# Fitting a small helical binder to a greasy site with charged edges

How does a small protein cover exposed hydrophobic side chains while accommodating the charges beside them? That is the problem posed by this site on cytokinin riboside 5'-monophosphate phosphoribohydrolase from Pseudomonadota, where leucines, methionines and a tryptophan lie among basic and acidic residues.

The target sequence is: MNKNNNKKSIFPSAHDDLQEAKLNQLTHSSYSLAYADDDFLLRDELRAVRLQLEWLKPDMILQEHDIHSTVVIFGGARFSDPEKCHESDPSKQAKCLENSRYYPIARTLAQRITELSLEHKGQEYVIVTGGGPGIMEAANRGATDVGGKSVGLNIVLPKEQQPNPYITPELCFQFHYFAMRKMHFLKRACGLVAFPGGFGTLDELFETLTLIQTKKIKPVPVILINKSYWQNLINFDFLVEQGAICPEDAKLISWAETAEEAYGLLDQHWREQH

The starting 71-residue minibinder is: LTSEEILDILIEFYEMYKEDEDVGSQLLTIIAELARTKDKDDLDQFINMFGYFFGQEEVADKLKEYIKENE

Computed backbone of the complex, before any changes:
């Protein structure tokens, strides 16, 4: 093996060239280095370059932090911290408390998964979310509660999405390209937990199930929280009865009601994999 | 994959898809990952996911066949 291939030349690096170019007196943007020219990089003709950067940047940073496997947690953005219900209009507090029942479950599950992650030096079972509020925040917060790292894979949306404050700052990424974000959710995934949620949660869940069914990715445990919610929404037995999916496809899903149940299913699966 | 094998794949895919703007614009990402990825399972996963999420499953299948033929 030749380690000299990782060694930079004694000639200037791109970083050194960028510093030298900044010292020159320039009057036109055409003189700036192409990789430091934001207006140039945003041209339609450079889309392929931006796609490449959205793949490389999170992948390389996750590798630099030695993150080998992740646990993906999806769930509704509206299922907030119950403690925040006291800040709501009194006429809305009962609904808020009802809707907030999943937040502690996600937070506790993330704490337990992260405790296992820390036993593996924070290199395995790292929590990843879409970086938004509600269940995603609860999951990132649970990792912080026990001193672990977590990842946020955010999308660009006007005024509707901000990273929650519990994502590890150096692992908080933003995507313009939804396809690249979805690929990063799955590249390192060793488990997926879906809490009740809306269309975004359903989208991520069914894409994952489709990819497993069609053997585009290795099977991972898929845990659905609150069987009643999901069975009122989706009749999986009916899909099997109608021949839309086979019985083996329905077995891709496991059910849990509590953080302890969900963790137990994941832990059992991971122990059997070794 | 060697540099020569990557170049051969690139030339073949360019000739096959040069009139398809979507495939053409996506080739750069494919090439970068072909050149960077060392693990066969990681490469296979990337090709599968890229084909699925970018609507290029035919391209992905052909690429996987070419890689197998050159092993």
């Amino acid at each position: 093996m030749n380690k000299n291939n990782n060694k930079k030349s004694i000639f200037p690096s791109a970083h050194d060239d960028l510093q030298e170019a900044k010292l020159n007196q320039l009057t036109h943007s055409s003189y700036s280095l192409a990789y430091a020219d934001d207006d140039f990089l945003l041209r339609d003709e450079l889309r392929a370059v931006r796609l490449q950067l959205e793949w490389l940047k999170p992948d390389m940073i996750l590798q630099e932090h030695d993150i080998h496997s992740t646990v993906v947690i999806f769930g509704g953005a509206r299922f907030s911290d119950p403690e925040k219900c006291h800040e709501s209009d009194p006429s809305k507090q009962a609904k808020c408390l009802e809707n907030s029942r999943y937040y502690p479950i996600a937070r506790t599950l993330a704490q337990r998964i992260t405790e296992l992650s820390l036993e593996h030096k924070g290199q395995e079972y790292v929590i990843v979310t879409g970086g938004g509020p509600g269940i995603m925040e609860a999951a990132n917060r649970g990792a912080t509660d026990v001193g672990g790292k977590s990842v946020g894979l955010n999308i660009v949306l006007p005024k509707e999405q901000q990273p929650n404050p519990y994502i590890t700052p150096e692992l908080c990424f933003q995507f313009h390209y939804f396809a690249m974000r979805k690929m990063h959710f799955l590249k390192r995934a060793c488990g997926l937990v879906a809490f009740p949620g809306g269309f975004g949660t359903l989208d991520e869940l069914f894409e994952t199930l489709t990819l497993i069914q069609t053997k585009k990715i290795k099977p991972v445990p898929v845990i659905l929280i609150n069987k009643s919610y999901w069975q009122n929404l989706i009749n999986f037995d009916f899909l099997v009865e109608q021949g839309a999916i086979c019985p083996e496809d329905a077995k891709l899903i496991s059910w849990a009601e509590t953080a302890e149940e969900a963790y137990g299913l994941l832990d059992q699966h991971w122990r059997e994999q070794h | 994959l060697t540099s020569e094998e990557i170049l051969d794949i690139l030339i073949e895919f360019y000739e096959m898809y040069k009139e398809d703007e979507d495939v053409g614009s996506q080739l750069l990402t494919i090439i970068a990952e072909l050149a960077r990825t060392k693990d066969k399972d990681d490469l296979d996963q990337f090709i599968n996911m890229f084909g699925y999420f970018f609507g290029q499953e035919e391209v992905a299948d052909k690429l996987k066949e070419y890689i197998k033929e050159n092993e």

Nothing is measured in a lab: every structure, and the verdict on every change, is a computed prediction. Each mutant carries one or two swaps in the binder and is compared with the parent, the best design up to that point.

## 1. Ala32Ile

What does a larger hydrophobic side chain do in the binder's second helix? Ala32Ile leaves predicted binding unchanged. Alanine already rests against the target's Gln52, and isoleucine also reaches Leu56. The position seems to have spare room without rewarding its use, so alanine stays.

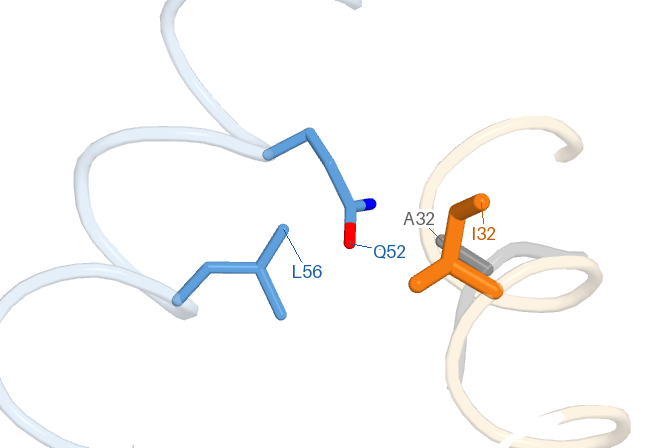
Ala32Ile beside Gln52 and Leu56, with the old side chain gray, the new one orange and target residues blue. Only one of the repeated predictions is pictured each time, with dashes for its possible hydrogen bonds; the description keeps to bonds found in a majority of the models.

## 2. Arg36Tyr + Phe50Tyr

How does the binder take a tyrosine in each of helices 2 and 3? Arg36Tyr + Phe50Tyr is predicted to be harmless. Tyr36 gives up arginine's salt bridge to the target's Asp59, but adds contact with Met60 and a hydrogen bond to Gln63. Tyr50 touches the target's Met180 as well as Met183. Gains and losses may cancel, and the parent stands.

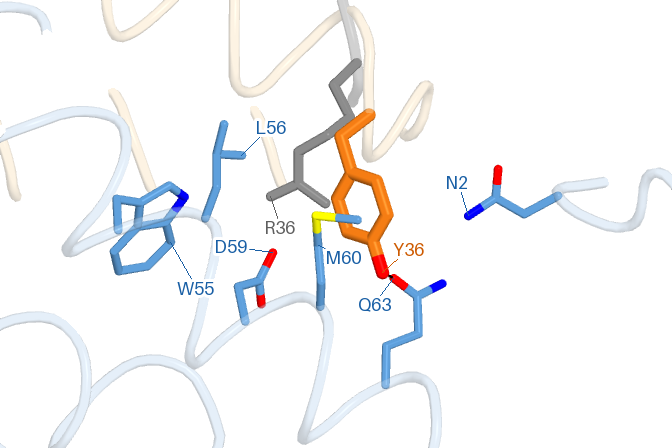
Arg36Tyr with the target's Leu56, Asp59, Met60 and Gln63.

## 3. Glu33Asp + Phe50Met

What follows from shortening an acid and trading a ring for a flexible chain? Glu33Asp + Phe50Met ranks better and becomes the parent. Asp33 keeps glutamate's hydrogen bond to the target's Trp55, and remains near the like-charged Asp59. Met50 extends its packing from the target's Met183 to Met180, perhaps by molding to that greasy surface. Elsewhere, binder Asp22 gains a salt bridge to the target's Arg47. Neither swap can claim the credit alone.

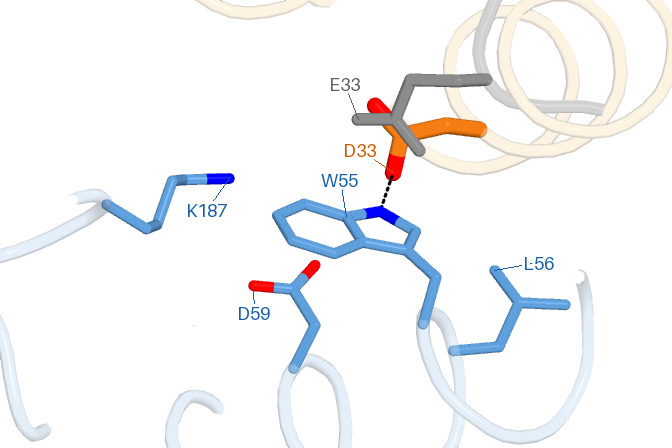
Glu33Asp with the target's Trp55, Leu56, Asp59 and Lys187.

## 4. Asp22Phe + Tyr52Leu

What if two polar groups give way to pure hydrocarbon? Asp22Phe + Tyr52Leu ranks far worse, with no reliable placement on the target. In the parent, Asp22 pairs with the target's Arg47, while Tyr52 in helix 3 lies against Glu207, Thr210 and Leu211. Losing the charge pair, shortening the side chain at 52, or both could be responsible.

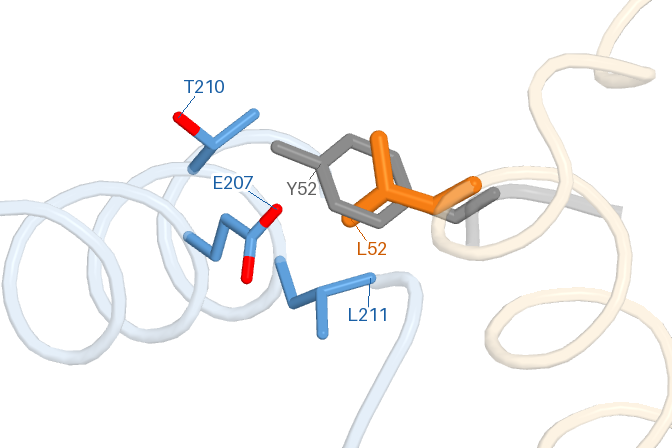
Tyr52Leu with the target's Glu207, Thr210 and Leu211.

## 5. Ser25Asp + Gln26Phe

How do a new acid and a neighboring ring fare in helix 2? With Ser25Asp + Gln26Phe, predicted binding is reduced. Asp25 keeps serine's contact with the target's Ala48 and forms a salt bridge to Arg47. Gln26 only grazes the target's Leu51, and Phe26 finds no lasting partner. Binder Thr29 also loses contact with the target's Trp55. The pair is dropped.

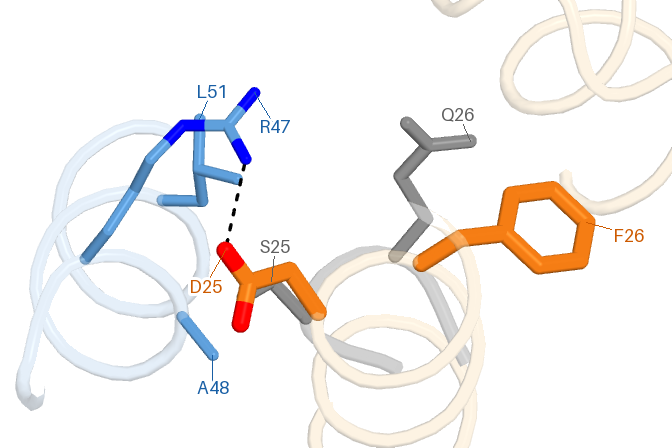
Ser25Asp + Gln26Phe near the target's Arg47, Ala48 and Leu51.

## 6. Ser25Asp

What does the acid do by itself? Ser25Asp also ranks worse, so it is enough to cause a loss. The bridge to the target's Arg47 forms again, and binder Thr29 again leaves Trp55. Binder Gln45 also loses a hydrogen bond to the target's Lys218 backbone. The new charge pair may shift the binder at the expense of other contacts, and serine is retained.

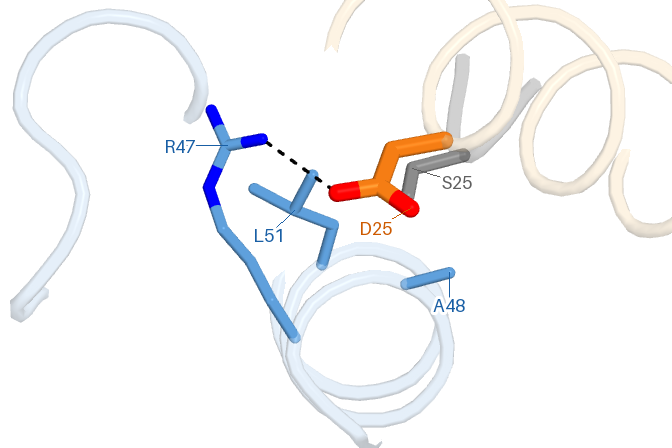
Ser25Asp with the target's Arg47, Ala48 and Leu51.

## 7. Asn48Leu + Lys64Tyr

What happens when helices 3 and 4 each become more hydrophobic? Asn48Leu + Lys64Tyr is predicted to be very harmful, and the complex has no dependable geometry. The parent's Asn48 hydrogen-bonds to the backbone of the target's Lys216, in a loop, which a leucine side chain cannot do. Removing binder Lys64 should relieve repulsion from that same lysine, so suspicion leans toward position 48.

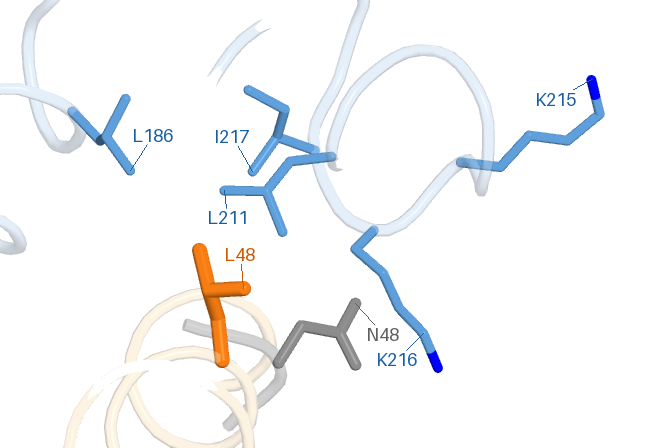
Asn48Leu with the target's Leu211, Lys215, Lys216 and Ile217.

## 8. Phe46Ile

Does it matter whether position 46 in helix 3 is aromatic? Phe46Ile ranks about level with the parent. Phenylalanine touches the target's Trp55 and Met183, whereas isoleucine reaches only Trp55. The second contact appears dispensable, though with nothing gained, phenylalanine remains.

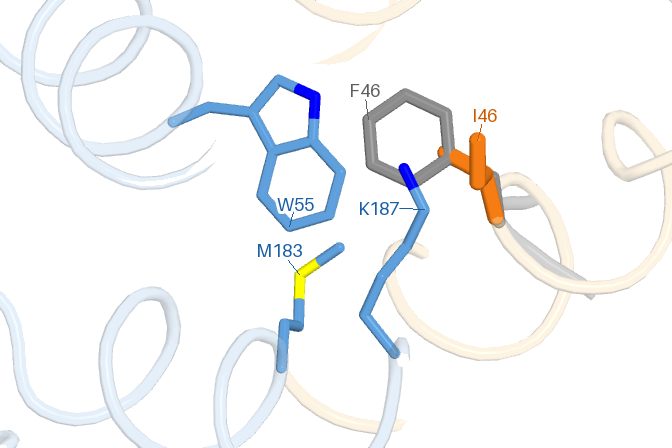
Phe46Ile with the target's Trp55, Met183 and Lys187.

## 9. Gly24Ala + Asn70Arg

What comes of replacing a glycine in helix 2 and an asparagine near the binder's end? Gly24Ala + Asn70Arg is expected to be a stronger binder, and both swaps carry forward. Neither position touches the target consistently before or after, so contacts do not explain the gain. Alanine generally favors helices more than glycine does, but its share here is unknown.

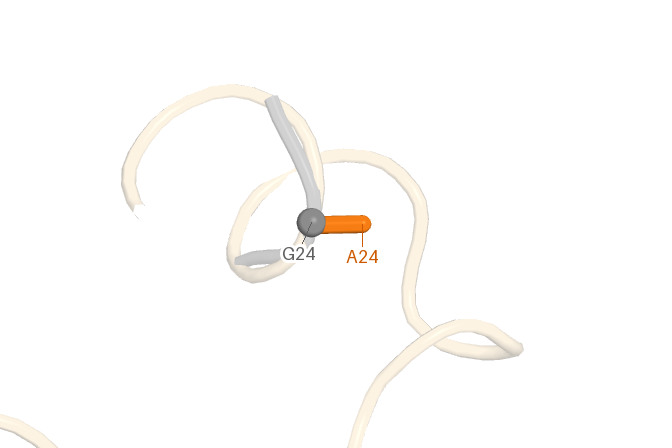
Gly24Ala, with no target residue close enough to draw.

## 10. Asp33Trp + Asp61Tyr

What is the effect of turning two acids into aromatics? Predicted binding is greatly reduced by Asp33Trp + Asp61Tyr. Trp33 still lies against the target's Trp55 and ends the repulsion with Asp59, but the hydrogen bond to Trp55 disappears. In helix 4, Tyr61 forfeits aspartate's salt bridge to the target's Lys216. Either lost polar link could matter, and both aspartates stay.

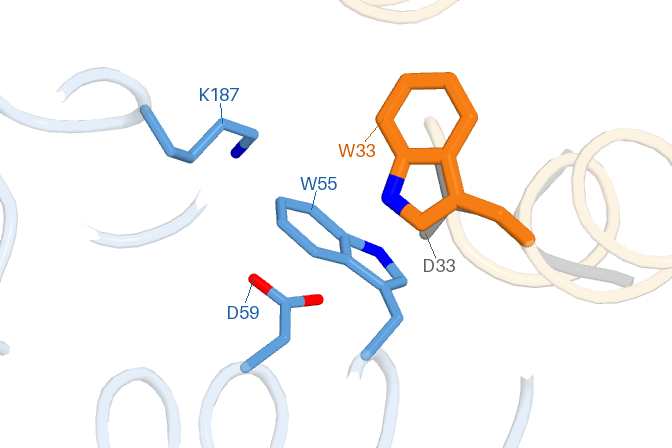
Asp33Trp with the target's Trp55, Asp59 and Lys187.

## 11. Arg36Lys

Is one positive side chain equivalent to another? Arg36Lys is expected to be a much weaker binder. Lysine preserves the salt bridge to the target's Asp59 and the packing on Leu56 and Met60, but misses the hydrogen bond that this parent's arginine makes to Gln63. Tyrosine makes that bond in mutant 2, which hints that reaching Gln63 counts for more than charge alone.

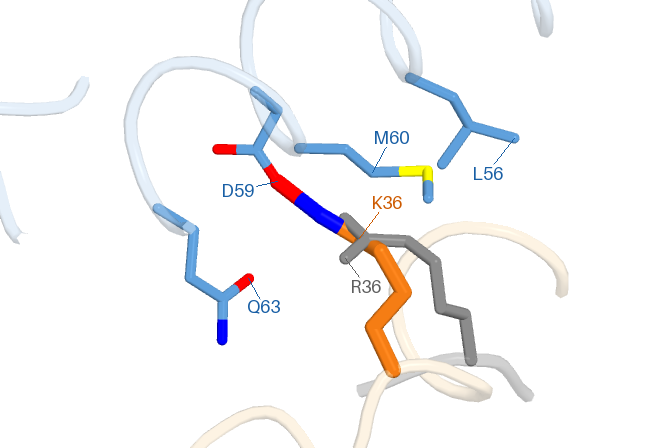
Arg36Lys with the target's Leu56, Asp59, Met60 and Gln63.

## 12. Phe53Tyr

What difference does one hydroxyl make in helix 3? Phe53Tyr is predicted to be harmful. Both rings sit among the target's Ala179, Lys182, Met183, Leu186, Glu207 and Leu211, so the contacts alone offer no explanation. Plausibly, the hydroxyl is shielded from water in this largely greasy pocket without finding a partner.

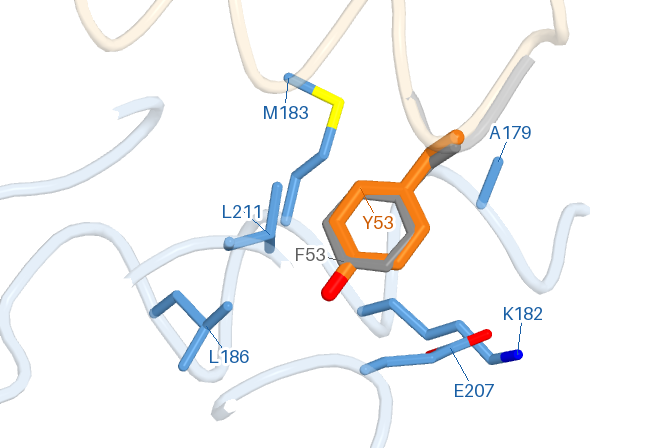
Phe53Tyr among the target's Ala179, Lys182, Met183, Leu186, Glu207 and Leu211.

## 13. Tyr52Met

How does methionine compare with tyrosine next door? For Tyr52Met, predicted binding is unchanged, and tyrosine stays. Methionine covers the same target residues, Glu207, Thr210 and Leu211, so neither ring nor hydroxyl seems essential. The shorter, branched leucine of mutant 4 may fit less well, or that loss may belong to Asp22Phe.

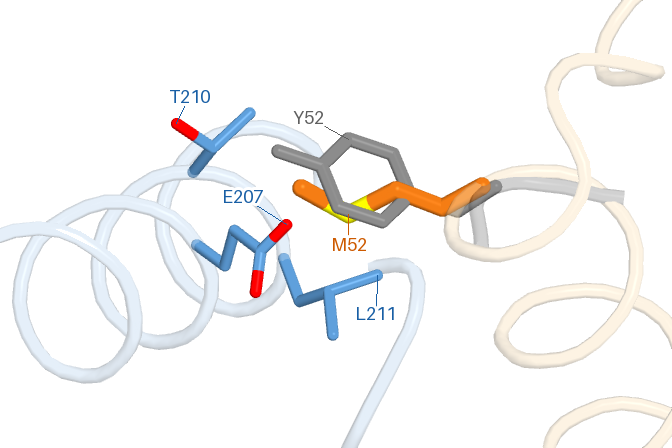
Tyr52Met with the target's Glu207, Thr210 and Leu211.

## 14. Phe53Glu

What does an acid do in place of the ring at 53? Phe53Glu ranks far worse. Glutamate still touches the target's Ala179, Lys182 and Met183, but loses Leu186 and Leu211 and brings its negative charge close to Glu207. Together with the tyrosine result, this suggests a pocket that prefers a wholly nonpolar occupant.

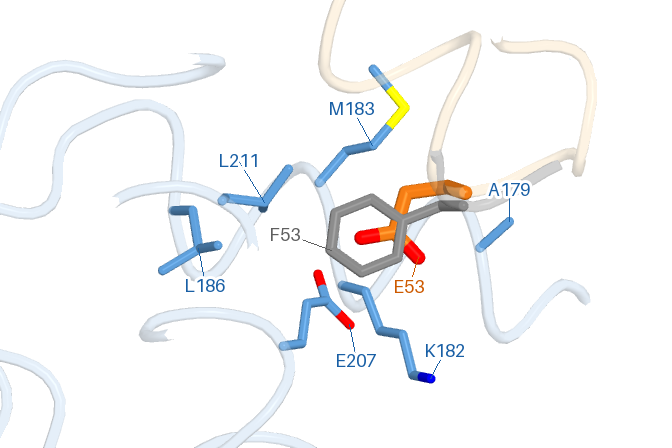
Phe53Glu among the target's Ala179, Lys182, Met183, Leu186, Glu207 and Leu211.

## 15. Leu28Tyr + Asn48Leu

How does leucine at 48 behave alongside a different swap? Leu28Tyr + Asn48Leu is expected to bind much more weakly, and no trustworthy arrangement emerges. The parent's Leu28 in helix 2 only brushes the target's Ala48 and Gln52, while Asn48 holds the Lys216 backbone. Both mutants lacking this asparagine fare badly, which implicates it, although Asn48Leu is never tested alone.

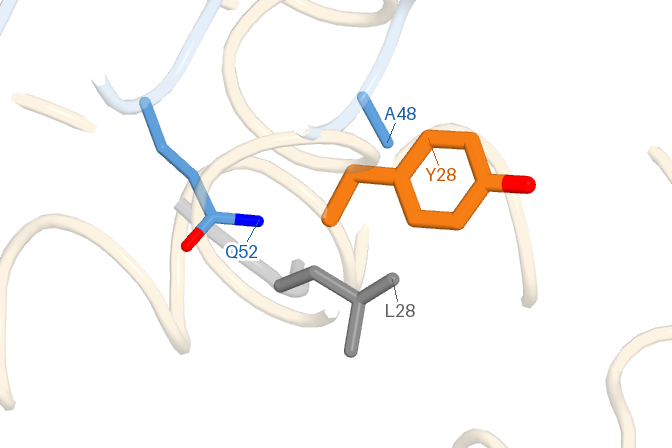
Leu28Tyr, laid onto the parent's pose, near the target's Ala48 and Gln52.

## 16. Leu34Phe

What does a ring at position 34 of helix 2 bring? Leu34Phe is predicted to be helpful, making it the new parent. Neither side chain has a stable target contact. Elsewhere, binder Asp42 gains a salt bridge to the target's Lys187, and binder Arg36 loses contact with Leu56. The effect is presumably indirect, perhaps through the binder's own packing.

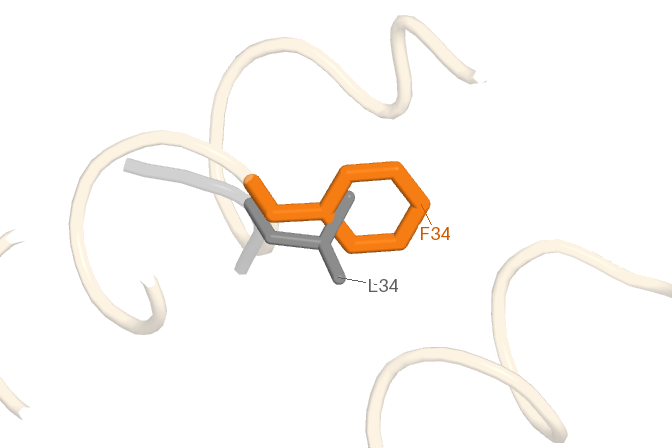
Leu34Phe, with no target residue near enough to show.

## 17. Thr29Val

What changes when a hydroxyl in helix 2 becomes a methyl? Predicted binding is improved by Thr29Val, and the swap is kept. Threonine touches only the target's Trp55, while the similarly shaped valine also meets Leu51, Gln52 and Met180. A fully nonpolar side chain probably settles more readily into this hydrophobic patch.

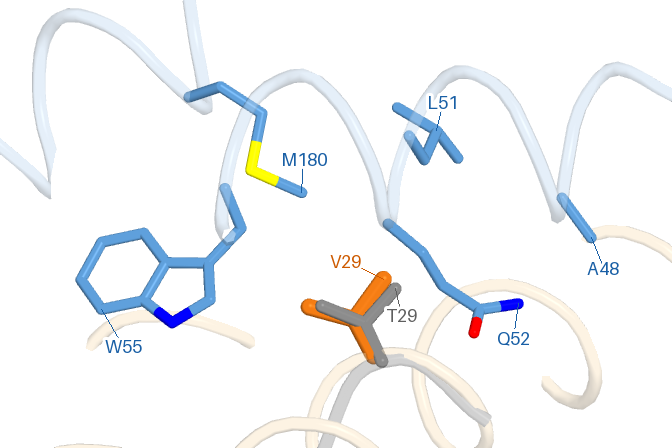
Thr29Val with the target's Ala48, Leu51, Gln52, Trp55 and Met180.

## What this target wants from a binder

The best design combines Gly24Ala + Thr29Val + Glu33Asp + Leu34Phe + Phe50Met + Asn70Arg. It ranks far better than the start, and its interface is predicted with confidence.

Its sequence is: LTSEEILDILIEFYEMYKEDEDVASQLLVIIADFARTKDKDDLDQFINMMGYFFGQEEVADKLKEYIKERE

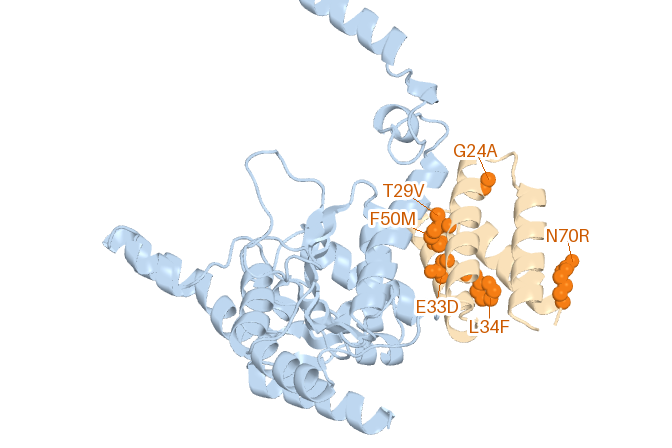
The final complex, with the target pale blue, the binder pale orange and side chains that differ from the start as orange spheres.

The predictions favor a nonpolar center. Binder Phe53 fills the pocket around the target's Met183, Leu186 and Leu211, while binder Val29, Met49, Met50 and Phe54 cover the adjoining greasy surface. There is some freedom nearby: positions 32 and 46 accept isoleucine, and 52 accepts methionine. Away from the interface, Phe34 and the pair Ala24 and Arg70 are also favored.

Around that center, the predictions favor specific polar links: binder Arg36 to the target's Asp59 and Gln63 and, on evidence from paired swaps, Asn48 to the Lys216 backbone, Asp33 to Trp55, Asp22 to Arg47 and Asp61 to Lys216. They argue against a hydroxyl or acid at 53, lysine at 36, aspartate at 25 despite its salt bridge, and trading those polar links for hydrophobic bulk.